# Designing a minibinder against a DUF5615 domain-containing protein

The target is a DUF5615 domain-containing protein from unclassified Chloroflexota.

Target sequence: MRLLVDEALASDELMARLRTAGHHVETTEKGVLDAAVWRYAQETELTVLTGNAGDFMAEAQRTPDHHGLLVVYGERDPVKRMRAADIAGAVEHVREVCGEVLRGARLALNEWRHPPDA

Starting binder sequence: QKKSDEEADKKIIRAYNYALRHFLSAASKEDDIETAESFLQLIKRQAKATGEEDNPFVKGIIDFMENAIKAYKELLQ

All structures and binding changes here come from computational predictions of the interface, and none is measured.

## The binder's helices and the target's C-terminal stretch

The binder's Arg45, in helix 2, only grazes the target's Arg103. Would a mutant changing arginine 45 to lysine be preferred over the starting design? No, the starting design is predicted to bind better. The mutant cannot be placed reliably on the target, and so faint an original contact does not explain why.

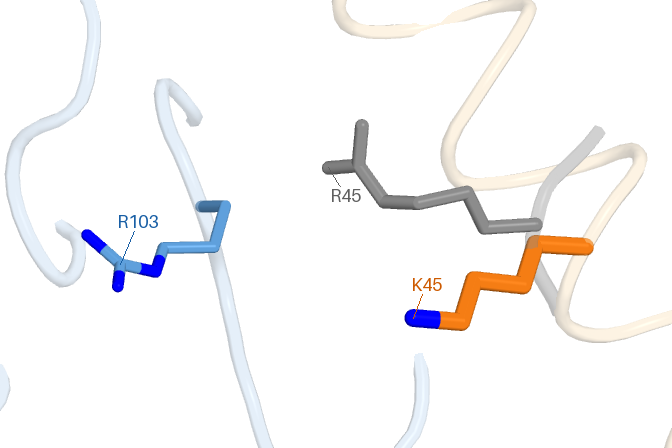
Arginine 45 to lysine near the target's Arg103, with the old side chain in gray, the new one in orange and target residues in blue. These views use one predicted model apiece and draw its polar contacts as dashes; the discussion ignores those that don't recur across predictions.

Tyr18, in the binder's helix 1, hydrogen-bonds to the target's His93 and lies against His93, Val97, Trp112, His114, Pro115 and Pro116. What does changing tyrosine 18 to tryptophan do to predicted affinity? Nothing meaningful, so tyrosine stays. Tryptophan covers the same residues and trades the His93 bond for one to the target's Glu111 backbone, suggesting that either large aromatic ring can fill this site.

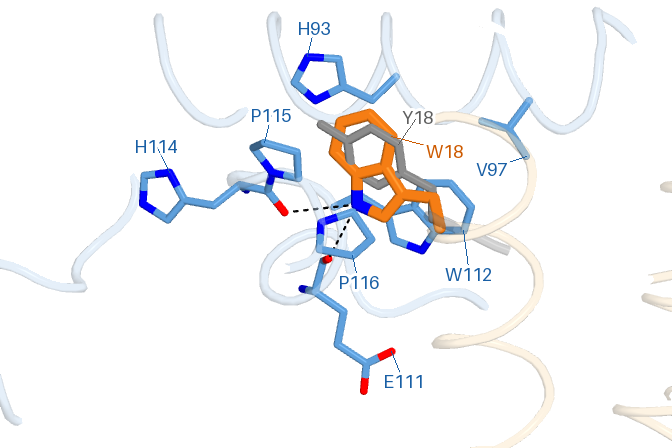
Tyrosine 18 to tryptophan among the target's His93, Val97, Glu111, Trp112, His114, Pro115 and Pro116.

The binder's Ile61, in helix 3, has no lasting contact with the target. Does changing isoleucine 61 to threonine gain affinity? No, computed affinity is about the same. Threonine stays clear of the target too, and the change is set aside.

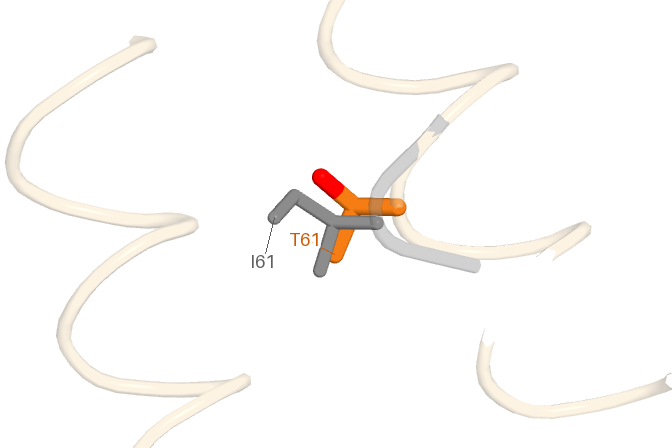
Isoleucine 61 to threonine, with no target residue close enough to draw.

Arg21, in the binder's helix 1, hydrogen-bonds to the backbone of the target's Glu111 and His114 and rests on Pro116. How should we rate changing arginine 21 to methionine? Harmful to predicted binding, most likely. No dependable bound arrangement emerges. Methionine is long and flexible but cannot donate hydrogen bonds, which may be what this stretch of backbone needs.

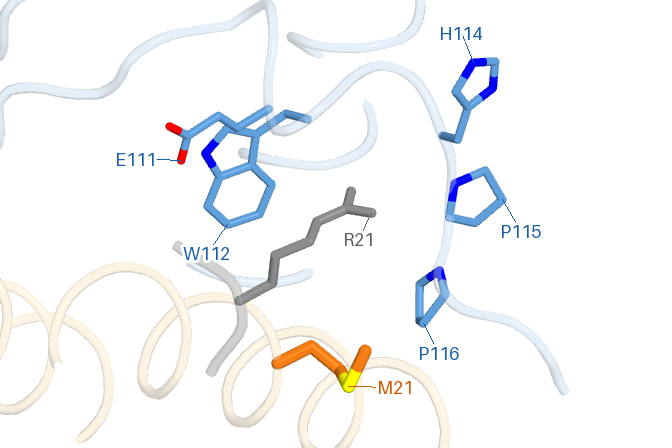
Arginine 21 to methionine beside the target's Glu111, Trp112, His114, Pro115 and Pro116.

With those same backbone bonds at stake, does changing arginine 21 to tyrosine reduce binding? Yes, it is predicted to, and the placement is again uncertain. Tyrosine offers one hydroxyl on a rigid ring, probably a poor substitute for arginine's several flexible donors. Arg21 stays.

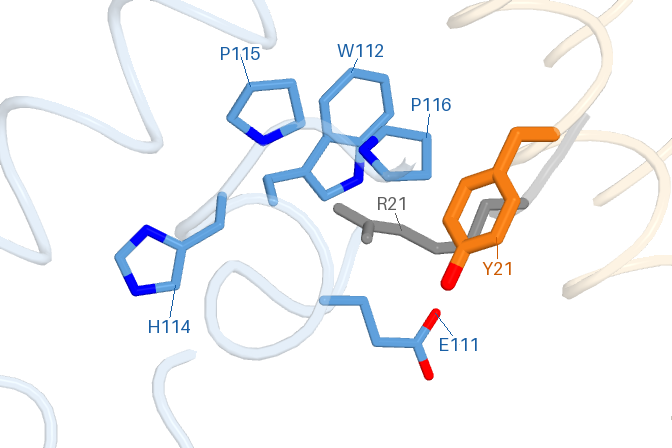
Arginine 21 to tyrosine beside the target's Glu111, Trp112, His114, Pro115 and Pro116.

The binder's Ala36 sits in helix 2 without steadily touching the target. How would a mutant changing alanine 36 to serine fare? Its modelled binding is likely on par with the starting design's, so alanine remains. Serine makes no contact either, and a new hydrogen bond from the binder's Tyr18 to the target's His114 backbone brings no evident benefit.

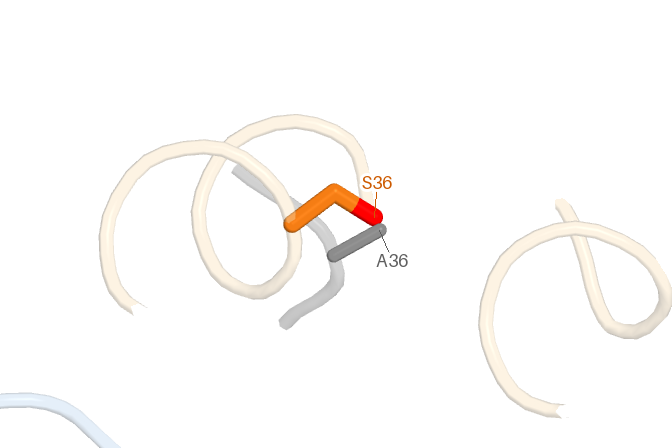
Alanine 36 to serine, with no target residue within drawing range.

Ile43, also in the binder's helix 2, just brushes the target's Val97 and Cys98. Would a mutant changing isoleucine 43 to threonine be preferred? No, the starting design is predicted to bind far better. The mutant has no trustworthy position on the target. Such light contacts hardly account for the loss, though a smaller, polar residue may disturb the hydrophobic packing where the binder's core meets the interface.

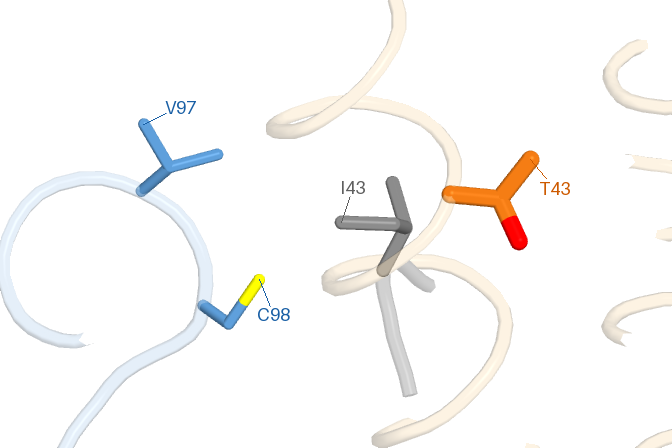
Isoleucine 43 to threonine next to the target's Val97 and Cys98.

## Around the target's Gly104 to Arg106

The binder's Thr35, in helix 2, leans on the target's Arg106 and hydrogen-bonds to it. What does changing threonine 35 to glutamine do to predicted affinity? It raises it, making this the best design so far. Glutamine still lies against Arg106 but now bonds to its backbone. The longer side chain plausibly reaches a firmer anchor, since a strand's backbone moves less than an arginine side chain.

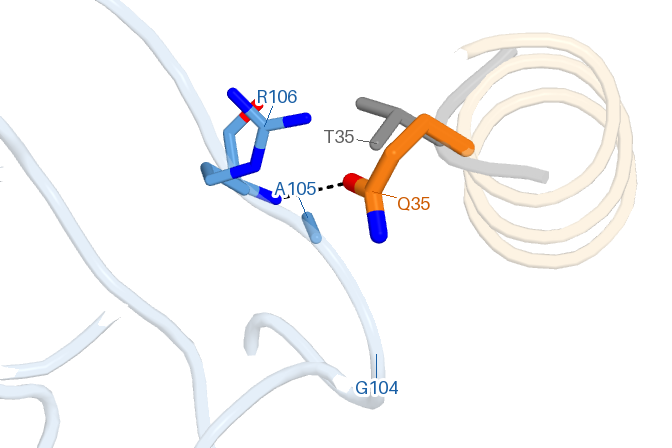
Threonine 35 to glutamine alongside the target's Gly104, Ala105 and Arg106.

The next mutant changes arginine 21 to glutamate and glutamine 35 to histidine, replacing binder residues that bond to the target's backbone at Glu111 and His114, and at Arg106, respectively. Does the pair gain affinity? No, it reduces predicted affinity, and Arg21 and Gln35 stay. The complex cannot be modelled with confidence. Glutamate cannot donate hydrogen bonds as arginine does, which fits the earlier losses at position 21, but neither change is tested alone.

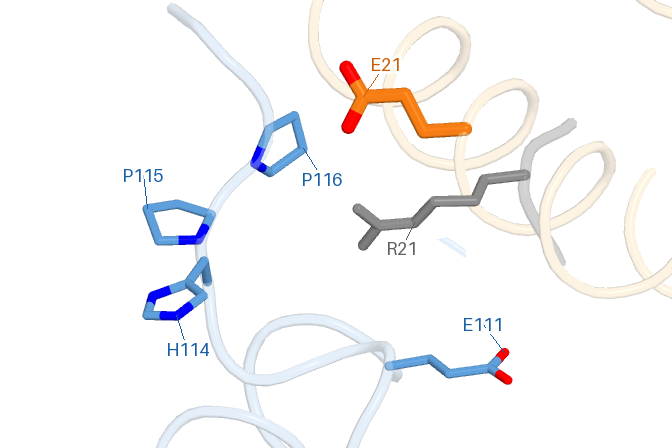
Arginine 21 to glutamate, one of the two changes, near the target's Glu111, His114, Pro115 and Pro116.

The binder's Ala8, early in helix 1, makes no regular target contact. How does changing alanine 8 to isoleucine rate? Most likely neutral for predicted binding, and it is not kept. Isoleucine also finds no partner, so its extra hydrophobic surface presumably goes unused.

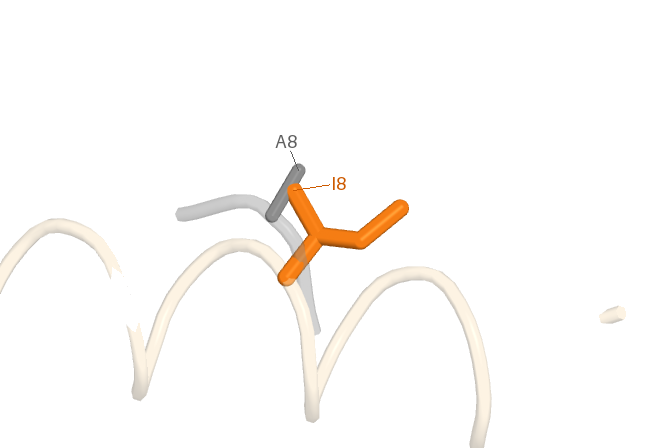
Alanine 8 to isoleucine, with no target residue near enough to show.

Ser38, in the binder's helix 2, rests against the target's Gly104. Does changing serine 38 to isoleucine reduce binding? No, predicted binding increases greatly, and this becomes the best design so far. Isoleucine covers both Gly104 and Ala105. These small residues leave the target's loop exposed, and a branched hydrophobic side chain probably fits over it more fully than serine.

The rest of the interface shifts too. The binder's Gln35 adds a bond to the target's Gly104 backbone and contact with Ala105, and the binder's His22 meets the target's Glu111. Meanwhile, the binder's Asn17 leaves the target's Pro116, Tyr18 loses its bond to the target's His93, and Arg21 loses its bond to the target's Glu111 backbone.

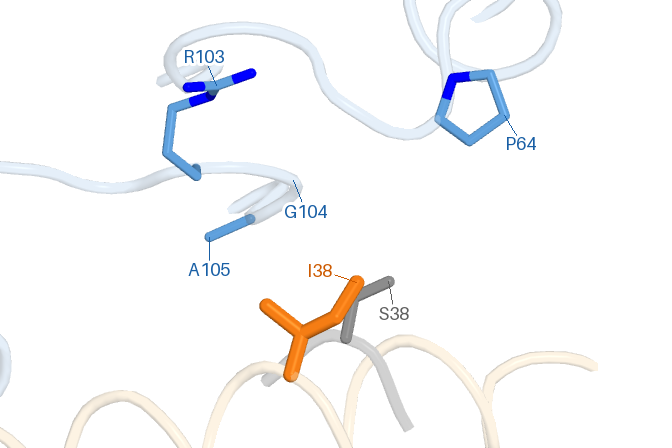
Serine 38 to isoleucine by the target's Pro64, Arg103, Gly104 and Ala105.

## Along the binder's helix 1

Neither Ala15 nor Ala26 of the binder holds a steady target contact. Were it to carry both alanine 15 to isoleucine and alanine 26 to isoleucine, how would it fare? Likely better in modelled binding than the best design so far, which it replaces. Ile15 settles against the target's Glu96 and Pro116, while Ile26 skims the target's Leu107. The binder's Ile43 takes over from its Phe39 against the target's Val97, and its Ser25 loses a hydrogen bond to the target's Glu111. Added nonpolar contact is a reasonable explanation, but the credit belongs to the pair.

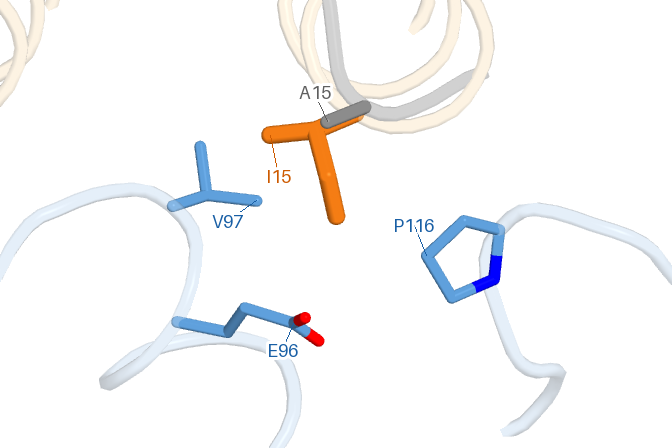
Alanine 15 to isoleucine, one of the two changes, beside the target's Glu96, Val97 and Pro116.

The binder's His22 lies against the target's Glu111 and Trp112. Would a mutant changing histidine 22 to glutamine be preferred? No, neither version is predicted to bind better, so histidine stays. Glutamine keeps touching Trp112 and hydrogen-bonds to it and to the Glu111 backbone, while the binder's Gln46 slips off the target's Val97. The new bonds may only repay the packing that is lost.

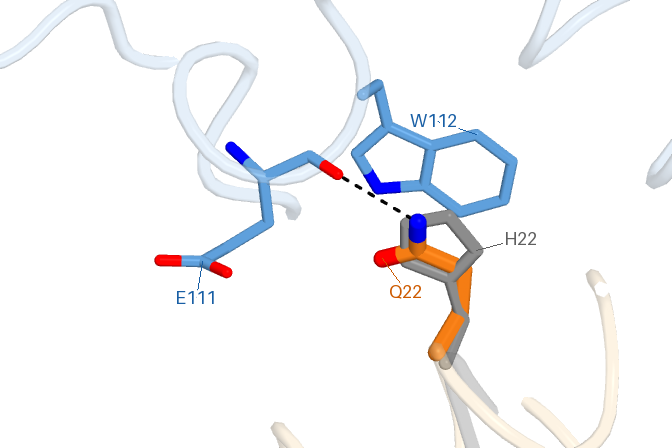
Histidine 22 to glutamine against the target's Glu111 and Trp112.

The binder's Ser25 now scarcely reaches the target's Glu111. What does changing serine 25 to lysine do to computed affinity? It holds steady, and serine remains. Lysine forms a salt bridge with Glu111, but an exposed charge pair often gains little because water already satisfies both partners.

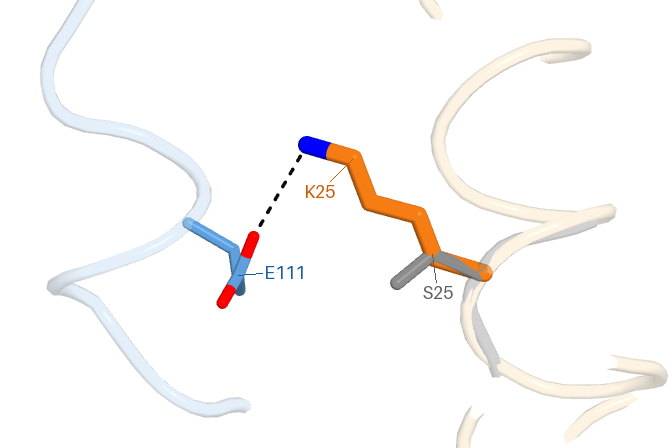
Serine 25 to lysine near the target's Glu111.

## The rim and the binder's outer surface

In the best design so far, the binder's Arg45 rests on the target's Val101 and hydrogen-bonds to its backbone. Does changing arginine 45 to serine gain affinity? No, predicted affinity is essentially unchanged, and arginine stays. Serine loses those contacts, while the binder's Ile15 picks up the target's Val97. Arg45 therefore looks dispensable here. Lysine's earlier loss came in a different design, so the two results give no simple rule.

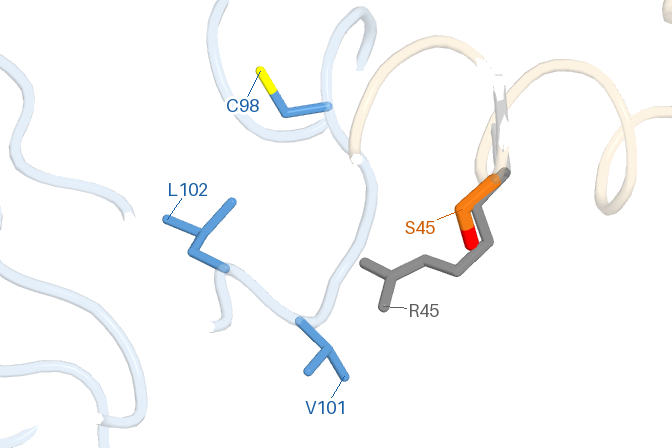
Arginine 45 to serine near the target's Cys98, Val101 and Leu102.

Now take histidine 22 to glutamine together with asparagine 55 to phenylalanine. The binder's His22 touches the target's Glu111 and Trp112, while its Asn55, in a loop, has no stable target contact. How does this pair rate? Neutral for predicted binding, most likely, and it is left behind. Gln22 repeats its earlier bonds, the binder's Gln46 again leaves the target's Val97, and Phe55 finds no partner, so it apparently adds nothing.

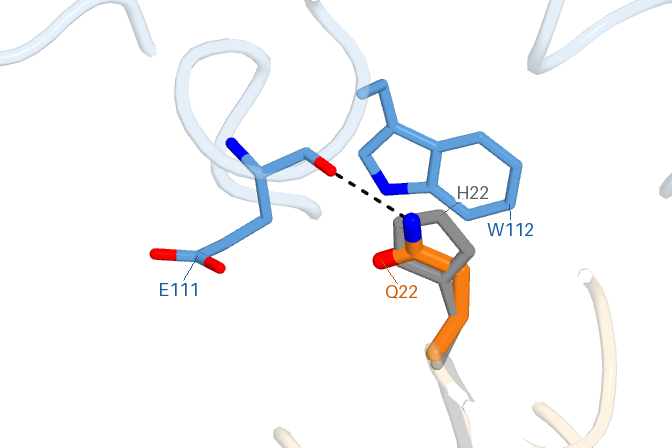
Histidine 22 to glutamine, one of the two changes, with the target's Glu111 and Trp112.

The binder's Glu37, in helix 2, has no persistent target contact. Does changing glutamate 37 to lysine reduce binding? No, predicted binding holds, though the change is not adopted. Lysine does not engage the target either, which is probably why reversing the charge matters so little.

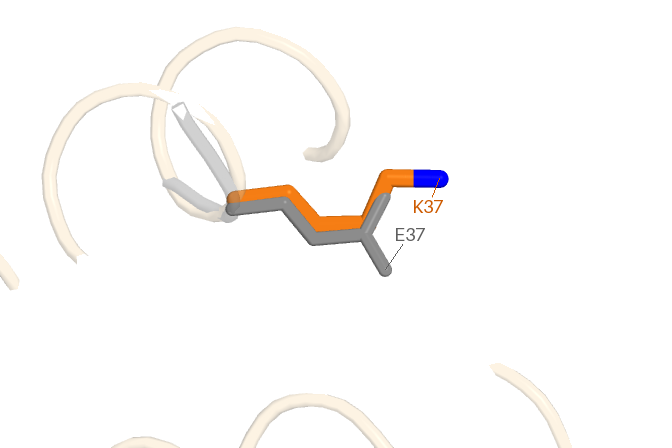
Glutamate 37 to lysine, with no target residue close enough to appear.

Ala71, in the binder's helix 3, also stays clear of the target. How would a mutant changing alanine 71 to glutamate fare? Its expected binding is likely level with the best design so far, so alanine stays. The added charge has no steady partner on the target.

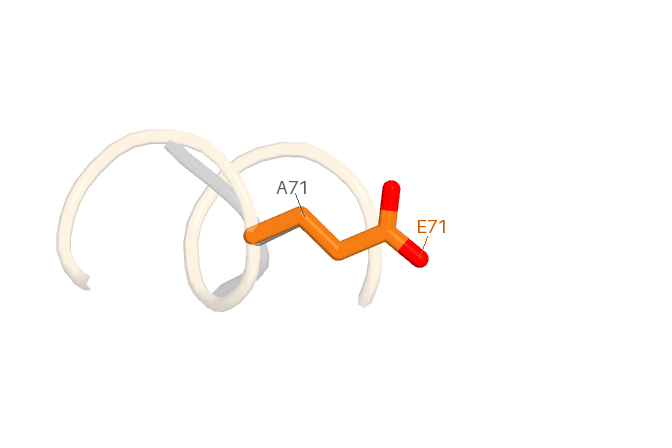
Alanine 71 to glutamate, with no target residue nearby to draw.

In the binder's helix 1, Ser25 grazes the target's Glu111 and Ser28 makes no steady contact. Would a mutant changing serine 25 to lysine and serine 28 to glutamate be preferred? No, it is predicted to bind about as well as the best design so far. Lys25 lies against Glu111 and forms the salt bridge, Glu28 stays off the target, and the binder's Gln46 loses the target's Val97. Again, the salt bridge seems to buy little.

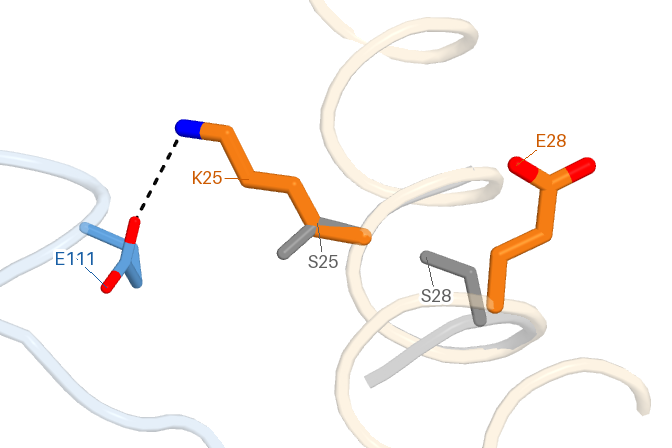
Serine 25 to lysine and serine 28 to glutamate, with the target's Glu111.

## The interface as a whole

The best design overall carries threonine 35 to glutamine, serine 38 to isoleucine, alanine 15 to isoleucine and alanine 26 to isoleucine. It is predicted to bind far better than the starting design, with a confidently modelled interface.

Final binder sequence: QKKSDEEADKKIIRIYNYALRHFLSIASKEDDIEQAEIFLQLIKRQAKATGEEDNPFVKGIIDFMENAIKAYKELLQ

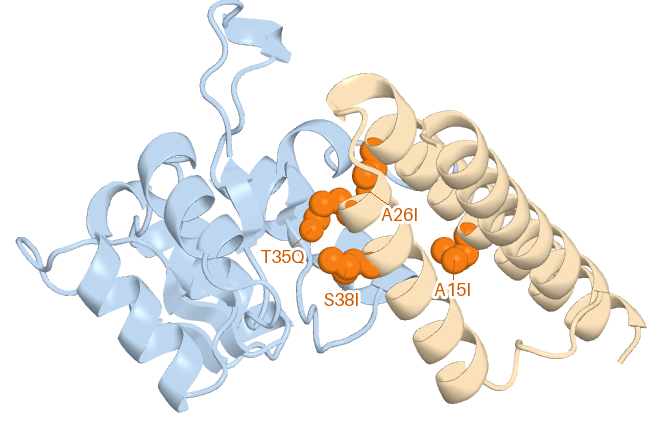
The whole final complex, with the target in pale blue, the binder in pale orange and side chains that differ from the start as orange spheres.

What does this target want from a binder? Along helix 2, the predictions favor a branched hydrophobic residue at 38 over the target's Gly104 and Ala105, and glutamine at 35 to reach the neighbouring backbone. The binder's Phe39, Leu42, Ile43 and Gln46 cover the target's patch of Val97, Cys98, Leu102 and Trp112, though only Ile43 is tested.

Along helix 1, they favor a large aromatic at 18, isoleucines at 15 and 26 as a pair, and histidine or glutamine at 22. The binder's Lys29 and Asp32 form untested salt bridges with the target's Glu111 and Arg106, respectively.

The predictions argue against threonine at 43, against lysine at 45 in the starting design, and against replacing Arg21, although that residue is tested only early and is not among the final design's main contacts. An extra salt bridge from position 25 and changes that never reach the target bring no predicted gain.